Antibody variants against a bacterial ABM domain-containing protein

The target was a bacterial ABM domain-containing protein: MSQFAIFVTIKLKPGNTDAFRALILENAEAAIRDEEVCQQFQVLNDESDPDTFFFYEVYTDAAGLDKHRETPHYQKYIAASDAMIADRNIQRCTLDAVNLKG

The starting antibody Fv, with heavy (HC) and light (LC) chains each numbered sequentially, was: VH: QVQLVQSGAEVKKPGASVKVSCKAFGYGLTLAIIHWVRQAPGQGLEWVGWIELGKGKTNYAQKFQGRVTMTRDTSISTAYMELSRLRSDDTAVYYCARGLGWDWGDTGLPYWGQGTMVTVSS VL: DIQMTQSPSSVSASVGDRVTIACRASQSISNQLNWYQQRPGKAPQLLIYAASNLKSGVPSRFSGSGSGTDFTLTINSLQPEDFATYYCQQGDEYPLTFGGGTKLEIK

Predicted structure:
């Protein structure tokens, strides 16, 4: 069975980079720690634009993302960060392969 | 918490238009998707369409194409549904609803407004 | 459009009974099936999403199963507050479509 992945792009309003980073890192850590369905949660910050973040998230299936969105840590993250965000985009994907050094 | 509060009941004549509002509270409002679902008396649920609060993008059920217009006012986090050329079979409770997230993915609809009764009679 | 066929249209049961409600889609919707409870005069409330996932705060006596075209809602040990109308809804493609409803009445 293919896993489900999303690629998220977040563009912030000016002045929010450090506060946003703290919020998303807390959410990502909690997702991996507490959610059986969350397989990966990578947080990336654009080197050329510090107000742009990307997330690469992997779930056991698409319902896993729905479960993630019900968690207290997601709801805390989105409640605190929503006003910081100028634009969001999400690409929903089938995960074809995982290549990790190991 | 997430809450949806709708405008009050409306009574209309056939051929008129009605505009129902849905004010959203809580988190995730920037790109929230507001769905509209109606229920005729004693009948089941029928999806009308959705509007994205942030960018105003819409998606309408084909049955309502040409008669429904969905708009929003981002300054007050409010979505609107306007249905024109009303008929007696448009008599229904009109609900707004939203999902857990901020995209139009295939999640269920956990958050519903209280409903707005629209009565169309001669 | 995906047609959702719900059965039975009504069922009479007693407090403590086990009730099973069926929902069939006209084509495969994988696990994209949601269940709602609606009490008279109230908005629907989400019980189960993606076929089998219980919404936070919903009692564990509710459960869902199925995939593809055939889905089931089960209520174990009915309580007085469970007498309501239940709807299934597919979320696989637009337009979103609902089953015709199952009215659960006290016997």
């Amino acid at each position: 069975m293919s896993q489900f992945a999303i690629f998220v792009t977040i563009k912030l309003k000016p002045g929010n980079t450090d506060a946003f980073r703290a919020l998303i890192l807390e959410n990502a850590e909690a997702a991996i720690r507490d959610e059986e369905v969350c397989q990966q949660f990578q947080v990336l910050n654009d080197e050329s634009d510090p107000d742009t973040f990307f997330f690469y998230e992997v779930y056991t299936d698409a319902a896993g993302l729905d479960k993630h969105r019900e968690t207290p840590h997601y709801q805390k993250y989105i409640a605190a960060s929503d006003a910081m965000i100028a634009d969001r985009n999400i690409q929903r994907c089938t995960l074809d392969a995982v290549n990790l050094k190991g | 918490q997430v809450q949806l509060v709708q405008s009050g009941a409306e009574v209309k004549k056939p051929g008129a238009s009605v505009k129902v509002s849905c004010k959203a509270f809580g988190y995730g409002l920037t790109l929230a998707i507001i769905h509209w679902v109606r229920q005729a008396p004693g009948q089941g649920l029928e999806w009308v369409g959705w509007i994205e609060l942030g960018k105003g993008k819409t998606n309408y059920a084909q049955k309502f194409q040409g008669r429904v217009t969905m708009t929003r006012d981002t300054s007050i986090s409010t979505a609107y549904m306007e249905l024109s050329r009303l008929r007696s079979d448009d008599t229904a409770v009109y609900y707004c609803a939203r999902g857990l997230g901020w995209d139009w993915g295939d999640t269920g609809l956990p958050y519903w407004g209280q409903g707005t009764m629209v009565t169309v009679s001669s | 459009d995906i047609q959702m066929t719900q059965s039975p249209s009504s069922v009479s049961a007693s407090v403590g009974d086990r009730v099973t409600i069926a929902c069939r889609a006209s084509q495969s919707i994988s696990n994209q099936l949601n269940w709602y409870q609606q009490r008279p005069g109230k908005a629907p409330q989400l019980l189960i999403y993606a076929a089998s996932n219980l919404k936070s705060g919903v009692p564990s006596r509710f459960s869902g199963s199925g995939s593809g075209t055939d889905f089931t809602l089960t209520i174990n040990s009915l309580q007085p507050e469970d007498f309501a109308t239940y709807y299934c809804q597919q979320g696989d493609e637009y337009p979103l479509t609902f089953g015709g409803g199952t009215k659960l009445e006290i016997k």

All structures and binding outcomes here were predicted by computer rather than measured.

The first mutant changed HC Tyr27 to Ile, HC Trp102 to Ile and HC Thr107 to Met, and the predicted verdict was reduced binding. Originally, the tyrosine lay against target Gln75, Ile78 and Ala79, the tryptophan against target Val8 and the Arg88 to Ile90 strand, and the threonine against target Asp66. The mutant could not be placed reliably, but isoleucines may have covered less surface than the rings.

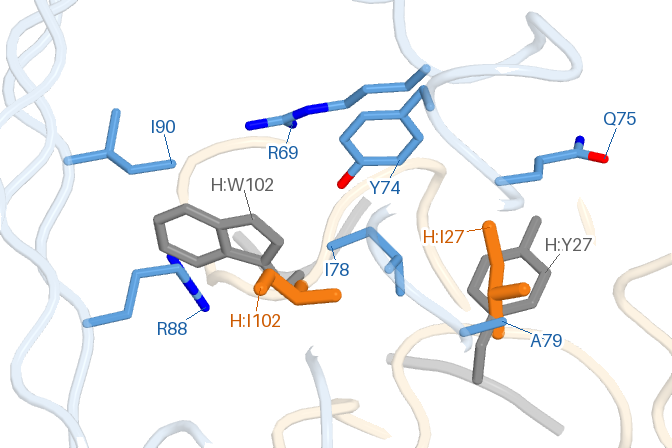
HC Trp102 to Ile and HC Tyr27 to Ile near target Gln75, Ile78 and Ile90, with old side chains gray, new ones orange and target residues blue. These views use one predicted model apiece and draw its polar contacts as dashes; the description keeps to bonds found in a majority of the models.

With HC Lys55 to Ser, HC Gly101 to Gln and HC Trp102 to Asp, the start, still the working design, remained the better predicted binder. The new pose was uncertain. The mutations removed both the lysine that paired with target Asp87 and the ring that covered the adjoining strand.

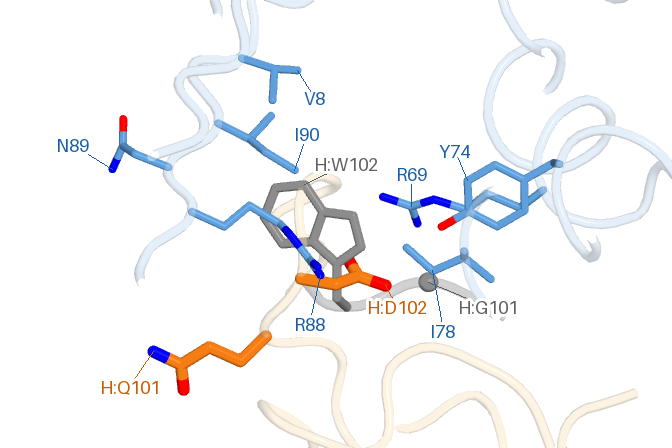
HC Trp102 to Asp and HC Gly101 to Gln near target Arg69, Tyr74, Arg88 and Ile90.

When HC Tyr27 to Phe, HC Gly28 to Asn and LC Tyr49 to Met were made, predicted recognition deteriorated. The tyrosines had hydrogen-bonded to target Gln75 and Glu70, respectively. Neither replacement had a hydroxyl, a possible cause that no dependable structure could confirm.

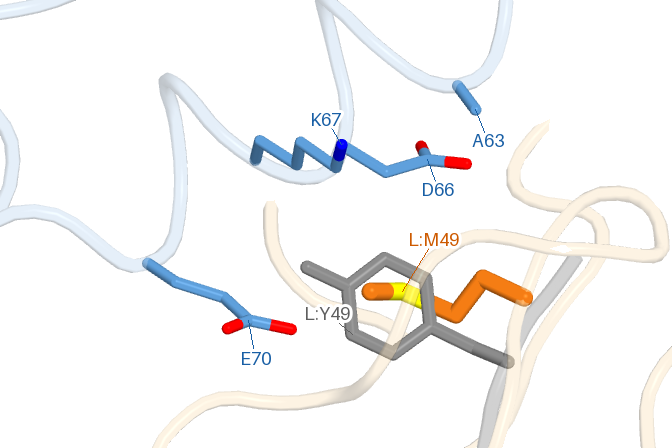
LC Tyr49 to Met near target Asp66, Lys67 and Glu70.

Combining HC Leu31 to Phe, HC Lys55 to Tyr and LC Lys55 to Leu was a predicted loss for binding. HC Leu31 had rested on target Arg88, while the HC and LC lysines formed salt bridges with target Asp87 and Glu70, respectively. The new contacts were unresolved, and no single mutation could be blamed.

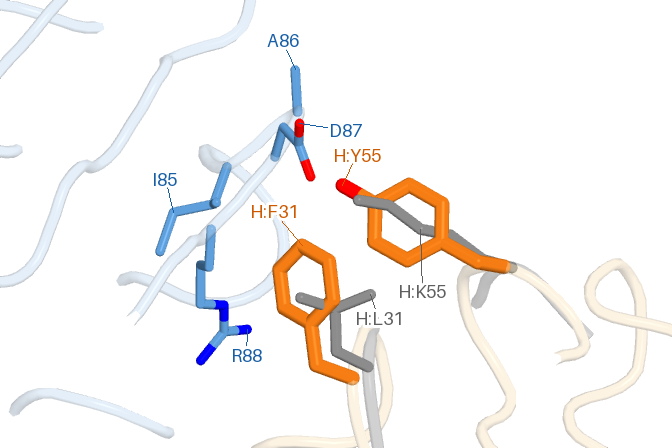
HC Leu31 to Phe and HC Lys55 to Tyr, overlaid on the earlier pose near target Asp87 and Arg88.

HC Tyr27 to Phe with HC Asp103 to Glu left the modelled hold on the target looser. The aspartate had bridged target Arg69 and Arg92. No clear pose emerged, but the longer glutamate may have fitted those arginines poorly, or the tyrosine's bond to target Gln75 may have been missed.

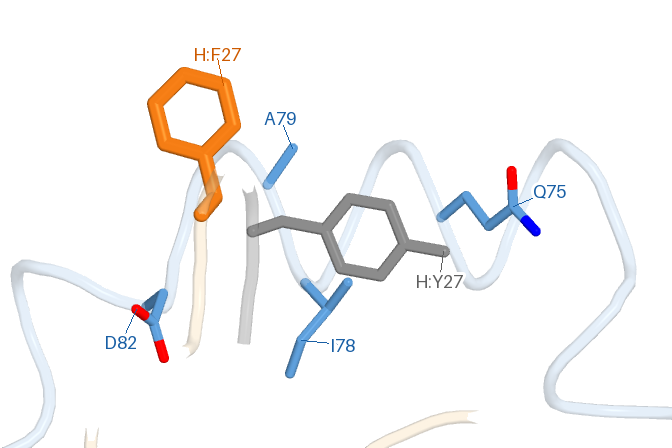
HC Tyr27 to Phe, overlaid on the earlier pose near target Gln75, Ile78 and Ala79.

For HC Leu29 to Ala with LC Lys55 to Gly, the computed verdict was weaker binding. The leucine had bonded to target Asp82 through its backbone, as alanine also could. Glycine left no side chain to meet target Glu70, although the geometry was too uncertain to establish a cause.

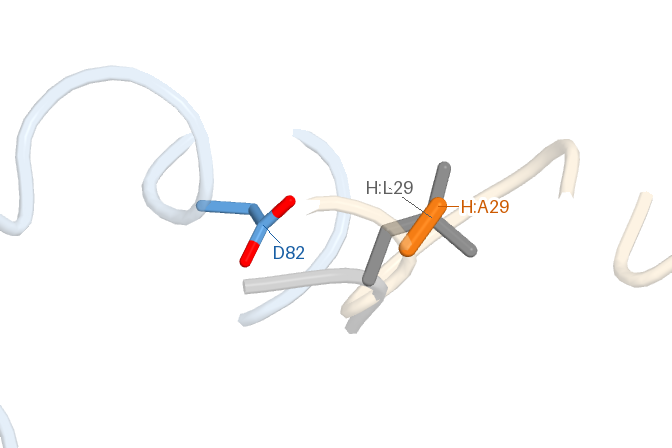
HC Leu29 to Ala near target Asp82.

After HC Leu31 to Glu, HC Gly101 to Met and HC Asp106 to Lys, the working design was still expected to bind better. The glycine had grazed target Arg69 and Tyr74, and the aspartate target Asp66. Crowding by methionine or loss of the leucine's nonpolar contact was plausible, but the mutant had no trustworthy placement.

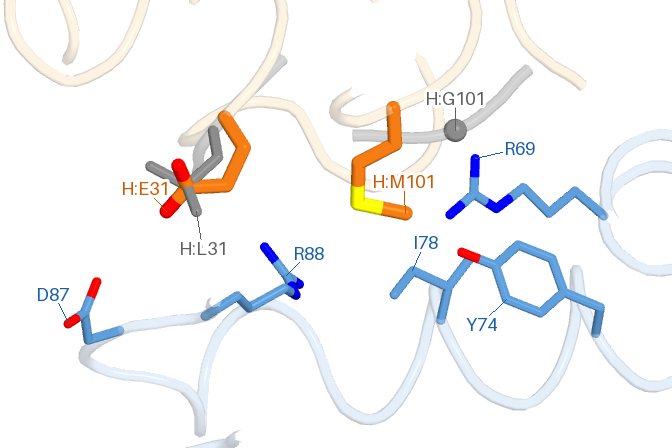
HC Leu31 to Glu and HC Gly101 to Met near target Arg69, Tyr74, Asp87 and Arg88.

When HC Leu31 to Phe, HC Lys57 to Glu and HC Gly108 to Asn were made, predicted recognition improved greatly. Where leucine had met only target Arg88, phenylalanine also reached Ile85 and Asp87. HC position 57 made no steady contact before or after, and the asparagine just brushed target Asp66. The backbone bond to target Asp82 passed from HC Leu29 to HC Thr30. The ring's broader coverage was the likeliest explanation, though it was not tested alone and had also appeared in a losing mutant. This became the working design.

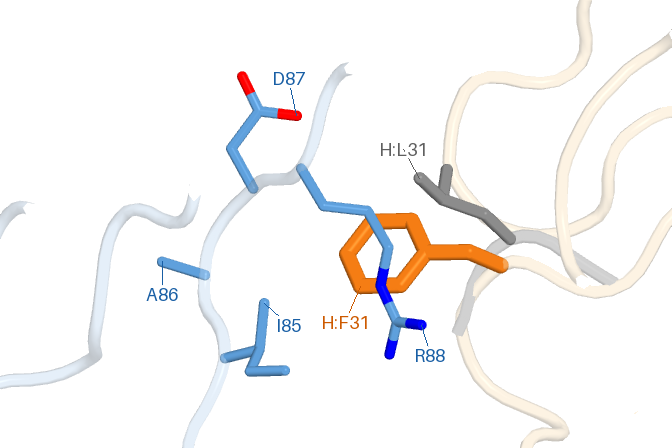
HC Leu31 to Phe near target Ile85, Ala86, Asp87 and Arg88.

Adding HC Tyr27 to Val, HC Gly105 to Arg and LC Tyr49 to Trp was a large predicted loss. The glycine's backbone had bonded to target Arg92, and LC Tyr49 had lain along target Asp66, Lys67 and Glu70. Without a credible pose, valine's short reach, repulsion between arginines and tryptophan's bulk all remained possible causes.

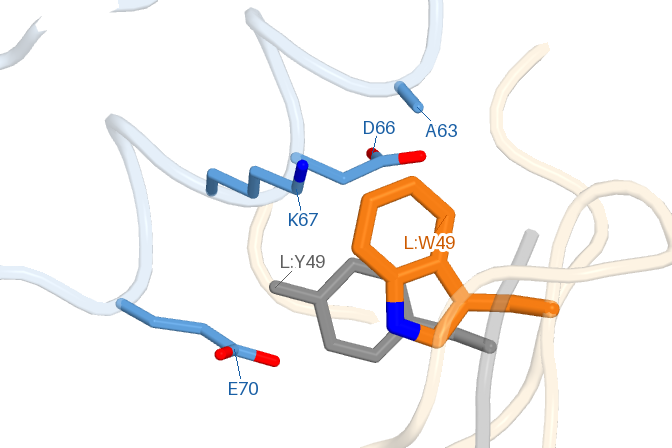
LC Tyr49 to Trp near target Ala63, Asp66, Lys67 and Glu70.

HC Gly99 to Ala, HC Asn108 to Pro and LC Lys55 to Leu left the predicted hold far looser. Only the lysine had made substantial contact, with target Glu70, and the new arrangement was undetermined. Alanine and proline both restrict the backbone and may have distorted the third HC loop.

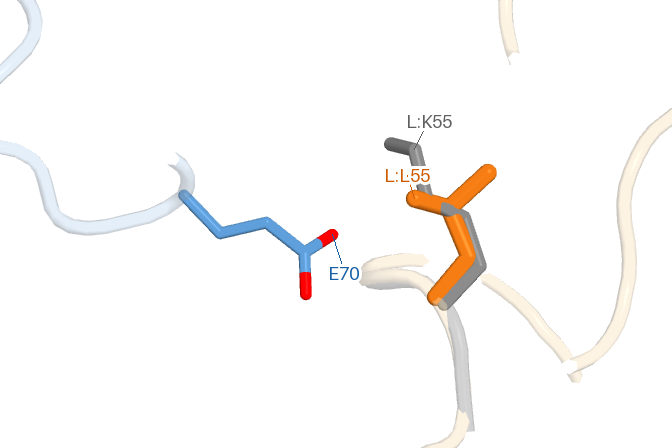
LC Lys55 to Leu, overlaid on the earlier pose near target Glu70.

The predicted verdict on HC Leu100 to Val with LC Lys55 to His was essentially unchanged binding. Valine kept the leucine's contacts with target Arg69 and Glu70. Histidine replaced the salt bridge to target Glu70 with a hydrogen bond, while LC Tyr49 and LC Ser56 lost their bonds to that glutamate. The salt bridge thus seemed dispensable, but neither mutation was kept.

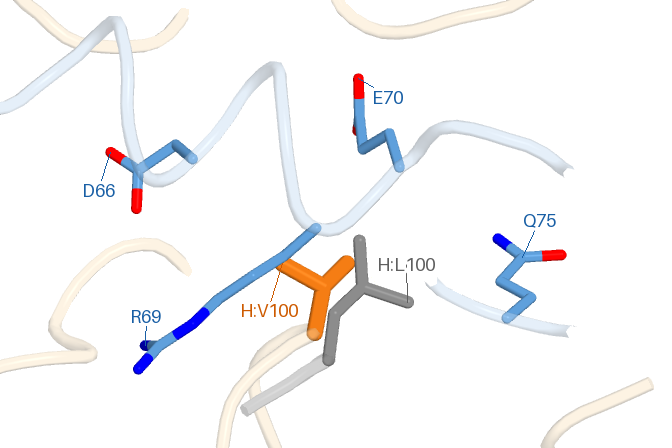
HC Leu100 to Val near target Arg69 and Glu70.

Against HC Gly105 to Asp with LC Gln32 to Glu, the working design stayed the better predicted binder. The aspartate touched target Arg92 without forming a salt bridge or keeping the glycine's backbone bond, and the glutamate lost a faint contact with target Ala62. LC Tyr49 shifted from target Lys67 and Glu70 to Ala63, which LC Ala50 no longer met. A nearby opposite charge apparently did not offset these losses.

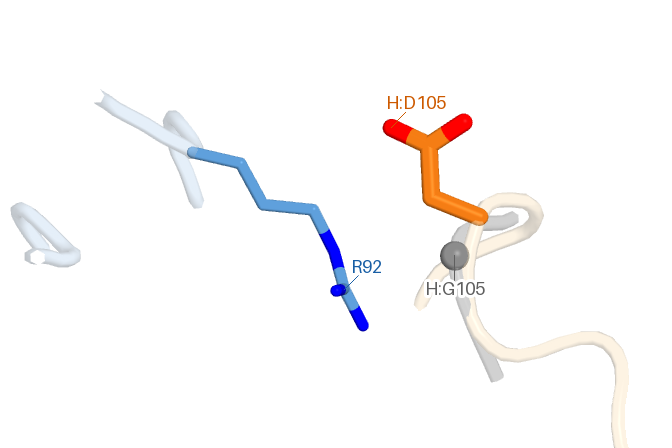
HC Gly105 to Asp near target Arg92.

With HC Gly28 to Ile, HC Gly105 to His and HC Asp106 to Val, modelled recognition continued much as before. Isoleucine settled against target Tyr74 and Ile78, valine removed a negative charge near target Asp66, and HC Glu52 gained a salt bridge to target Arg88. However, histidine touched target Arg92 without the backbone bond, and LC Tyr49 and LC Ala50 lost packing. Gains and losses may have cancelled, and the working design stood.

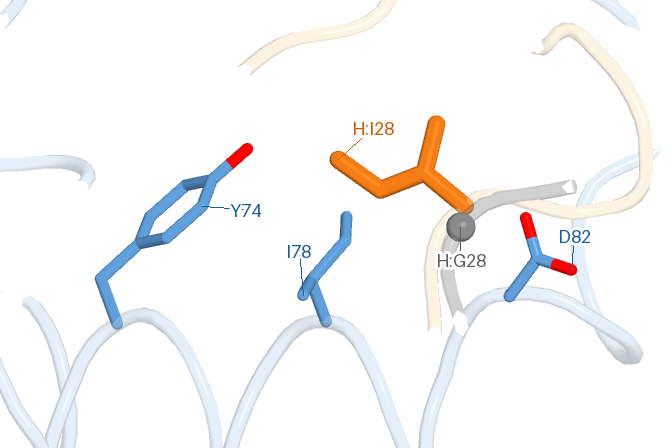
HC Gly28 to Ile near target Tyr74, Ile78 and Asp82.

HC Tyr27 to Asp, HC Asp106 to Tyr and LC Asn53 to Leu together were a large computed loss. HC Asp27 retained target Ala79 but gave up Gln75 and Ile78, and the leucine touched target Lys67 without the asparagine's hydrogen bond. These losses probably outweighed the new tyrosine's contact with target Arg92.

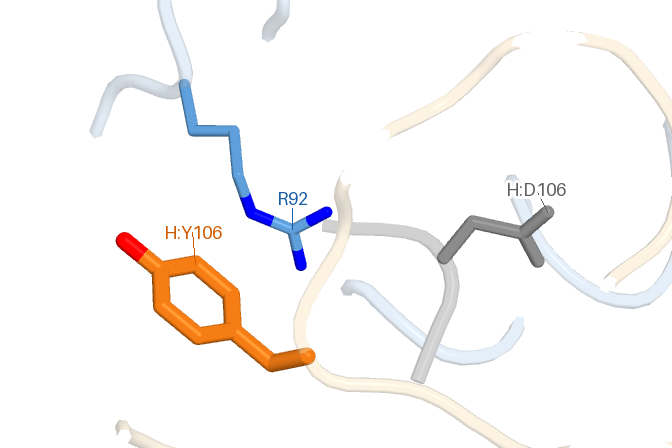
HC Asp106 to Tyr near target Arg92, with the old binder overlaid on the new pose.

HC Asp106 to Ser with LC Lys55 to Leu left the predicted hold tighter, and both were kept. Serine removed the like charge near target Asp66 and only skimmed target Arg69 and Arg92. Leucine stayed against target Glu70 without the salt bridge. HC Leu100 traded target Arg69 for Asp66, and HC Trp102 lost target Val8. Relief of repulsion by a small residue plausibly helped, since mutants with larger replacements at HC position 106 had not improved, but neither mutation was isolated.

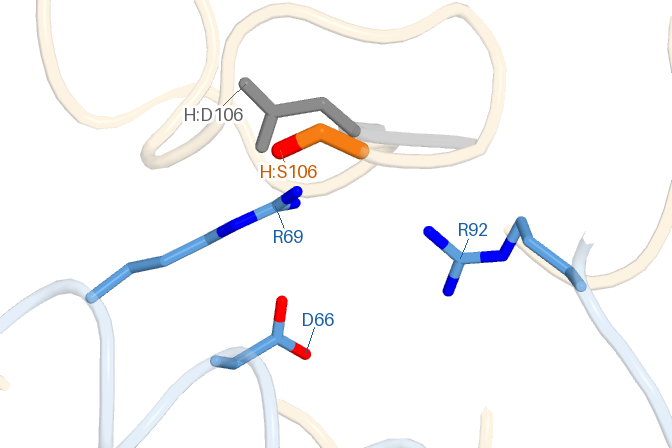
HC Asp106 to Ser near target Asp66, Arg69 and Arg92.

The best design therefore carried HC Phe31, HC Glu57, HC Ser106, HC Asn108 and LC Leu55. It was predicted to bind far better than the start, with moderate confidence in its interface. Its sequence was: VH: QVQLVQSGAEVKKPGASVKVSCKAFGYGLTFAIIHWVRQAPGQGLEWVGWIELGKGETNYAQKFQGRVTMTRDTSISTAYMELSRLRSDDTAVYYCARGLGWDWGSTNLPYWGQGTMVTVSS VL: DIQMTQSPSSVSASVGDRVTIACRASQSISNQLNWYQQRPGKAPQLLIYAASNLLSGVPSRFSGSGSGTDFTLTINSLQPEDFATYYCQQGDEYPLTFGGGTKLEIK

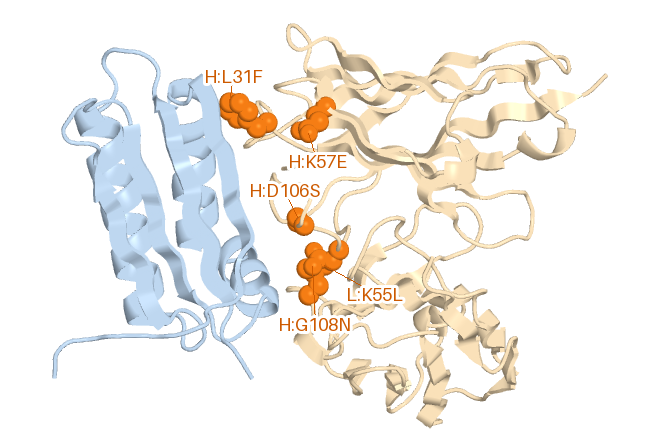
The final complex, with the target pale blue, the binder pale orange and side chains differing from the start as orange spheres.

Overall, the predictions favored aromatic side chains across the site. HC Tyr27 and LC Tyr49 combined packing on target helices with hydrogen bonds to Gln75 and Glu70, while HC Phe31 and HC Trp102 covered target Ile85 through Ile90. Around them, the favored design matched charges, pairing HC Asp103 with target Arg69 and Arg92, and HC Lys55 with target Asp87. Neutral polar groups supplied further bonds, from HC Thr30 to target Asp82, HC Asn108 to target Asp66 and LC Asn53 to target Lys67. A small neutral residue appeared to suit HC position 106, and LC position 55 needed no charge. Although mutations were only compared in groups, the predictions argued against replacing HC Tyr27, HC Trp102, HC Lys55 or LC Tyr49, adding bulk at HC Gly101, or introducing charge at HC Gly105.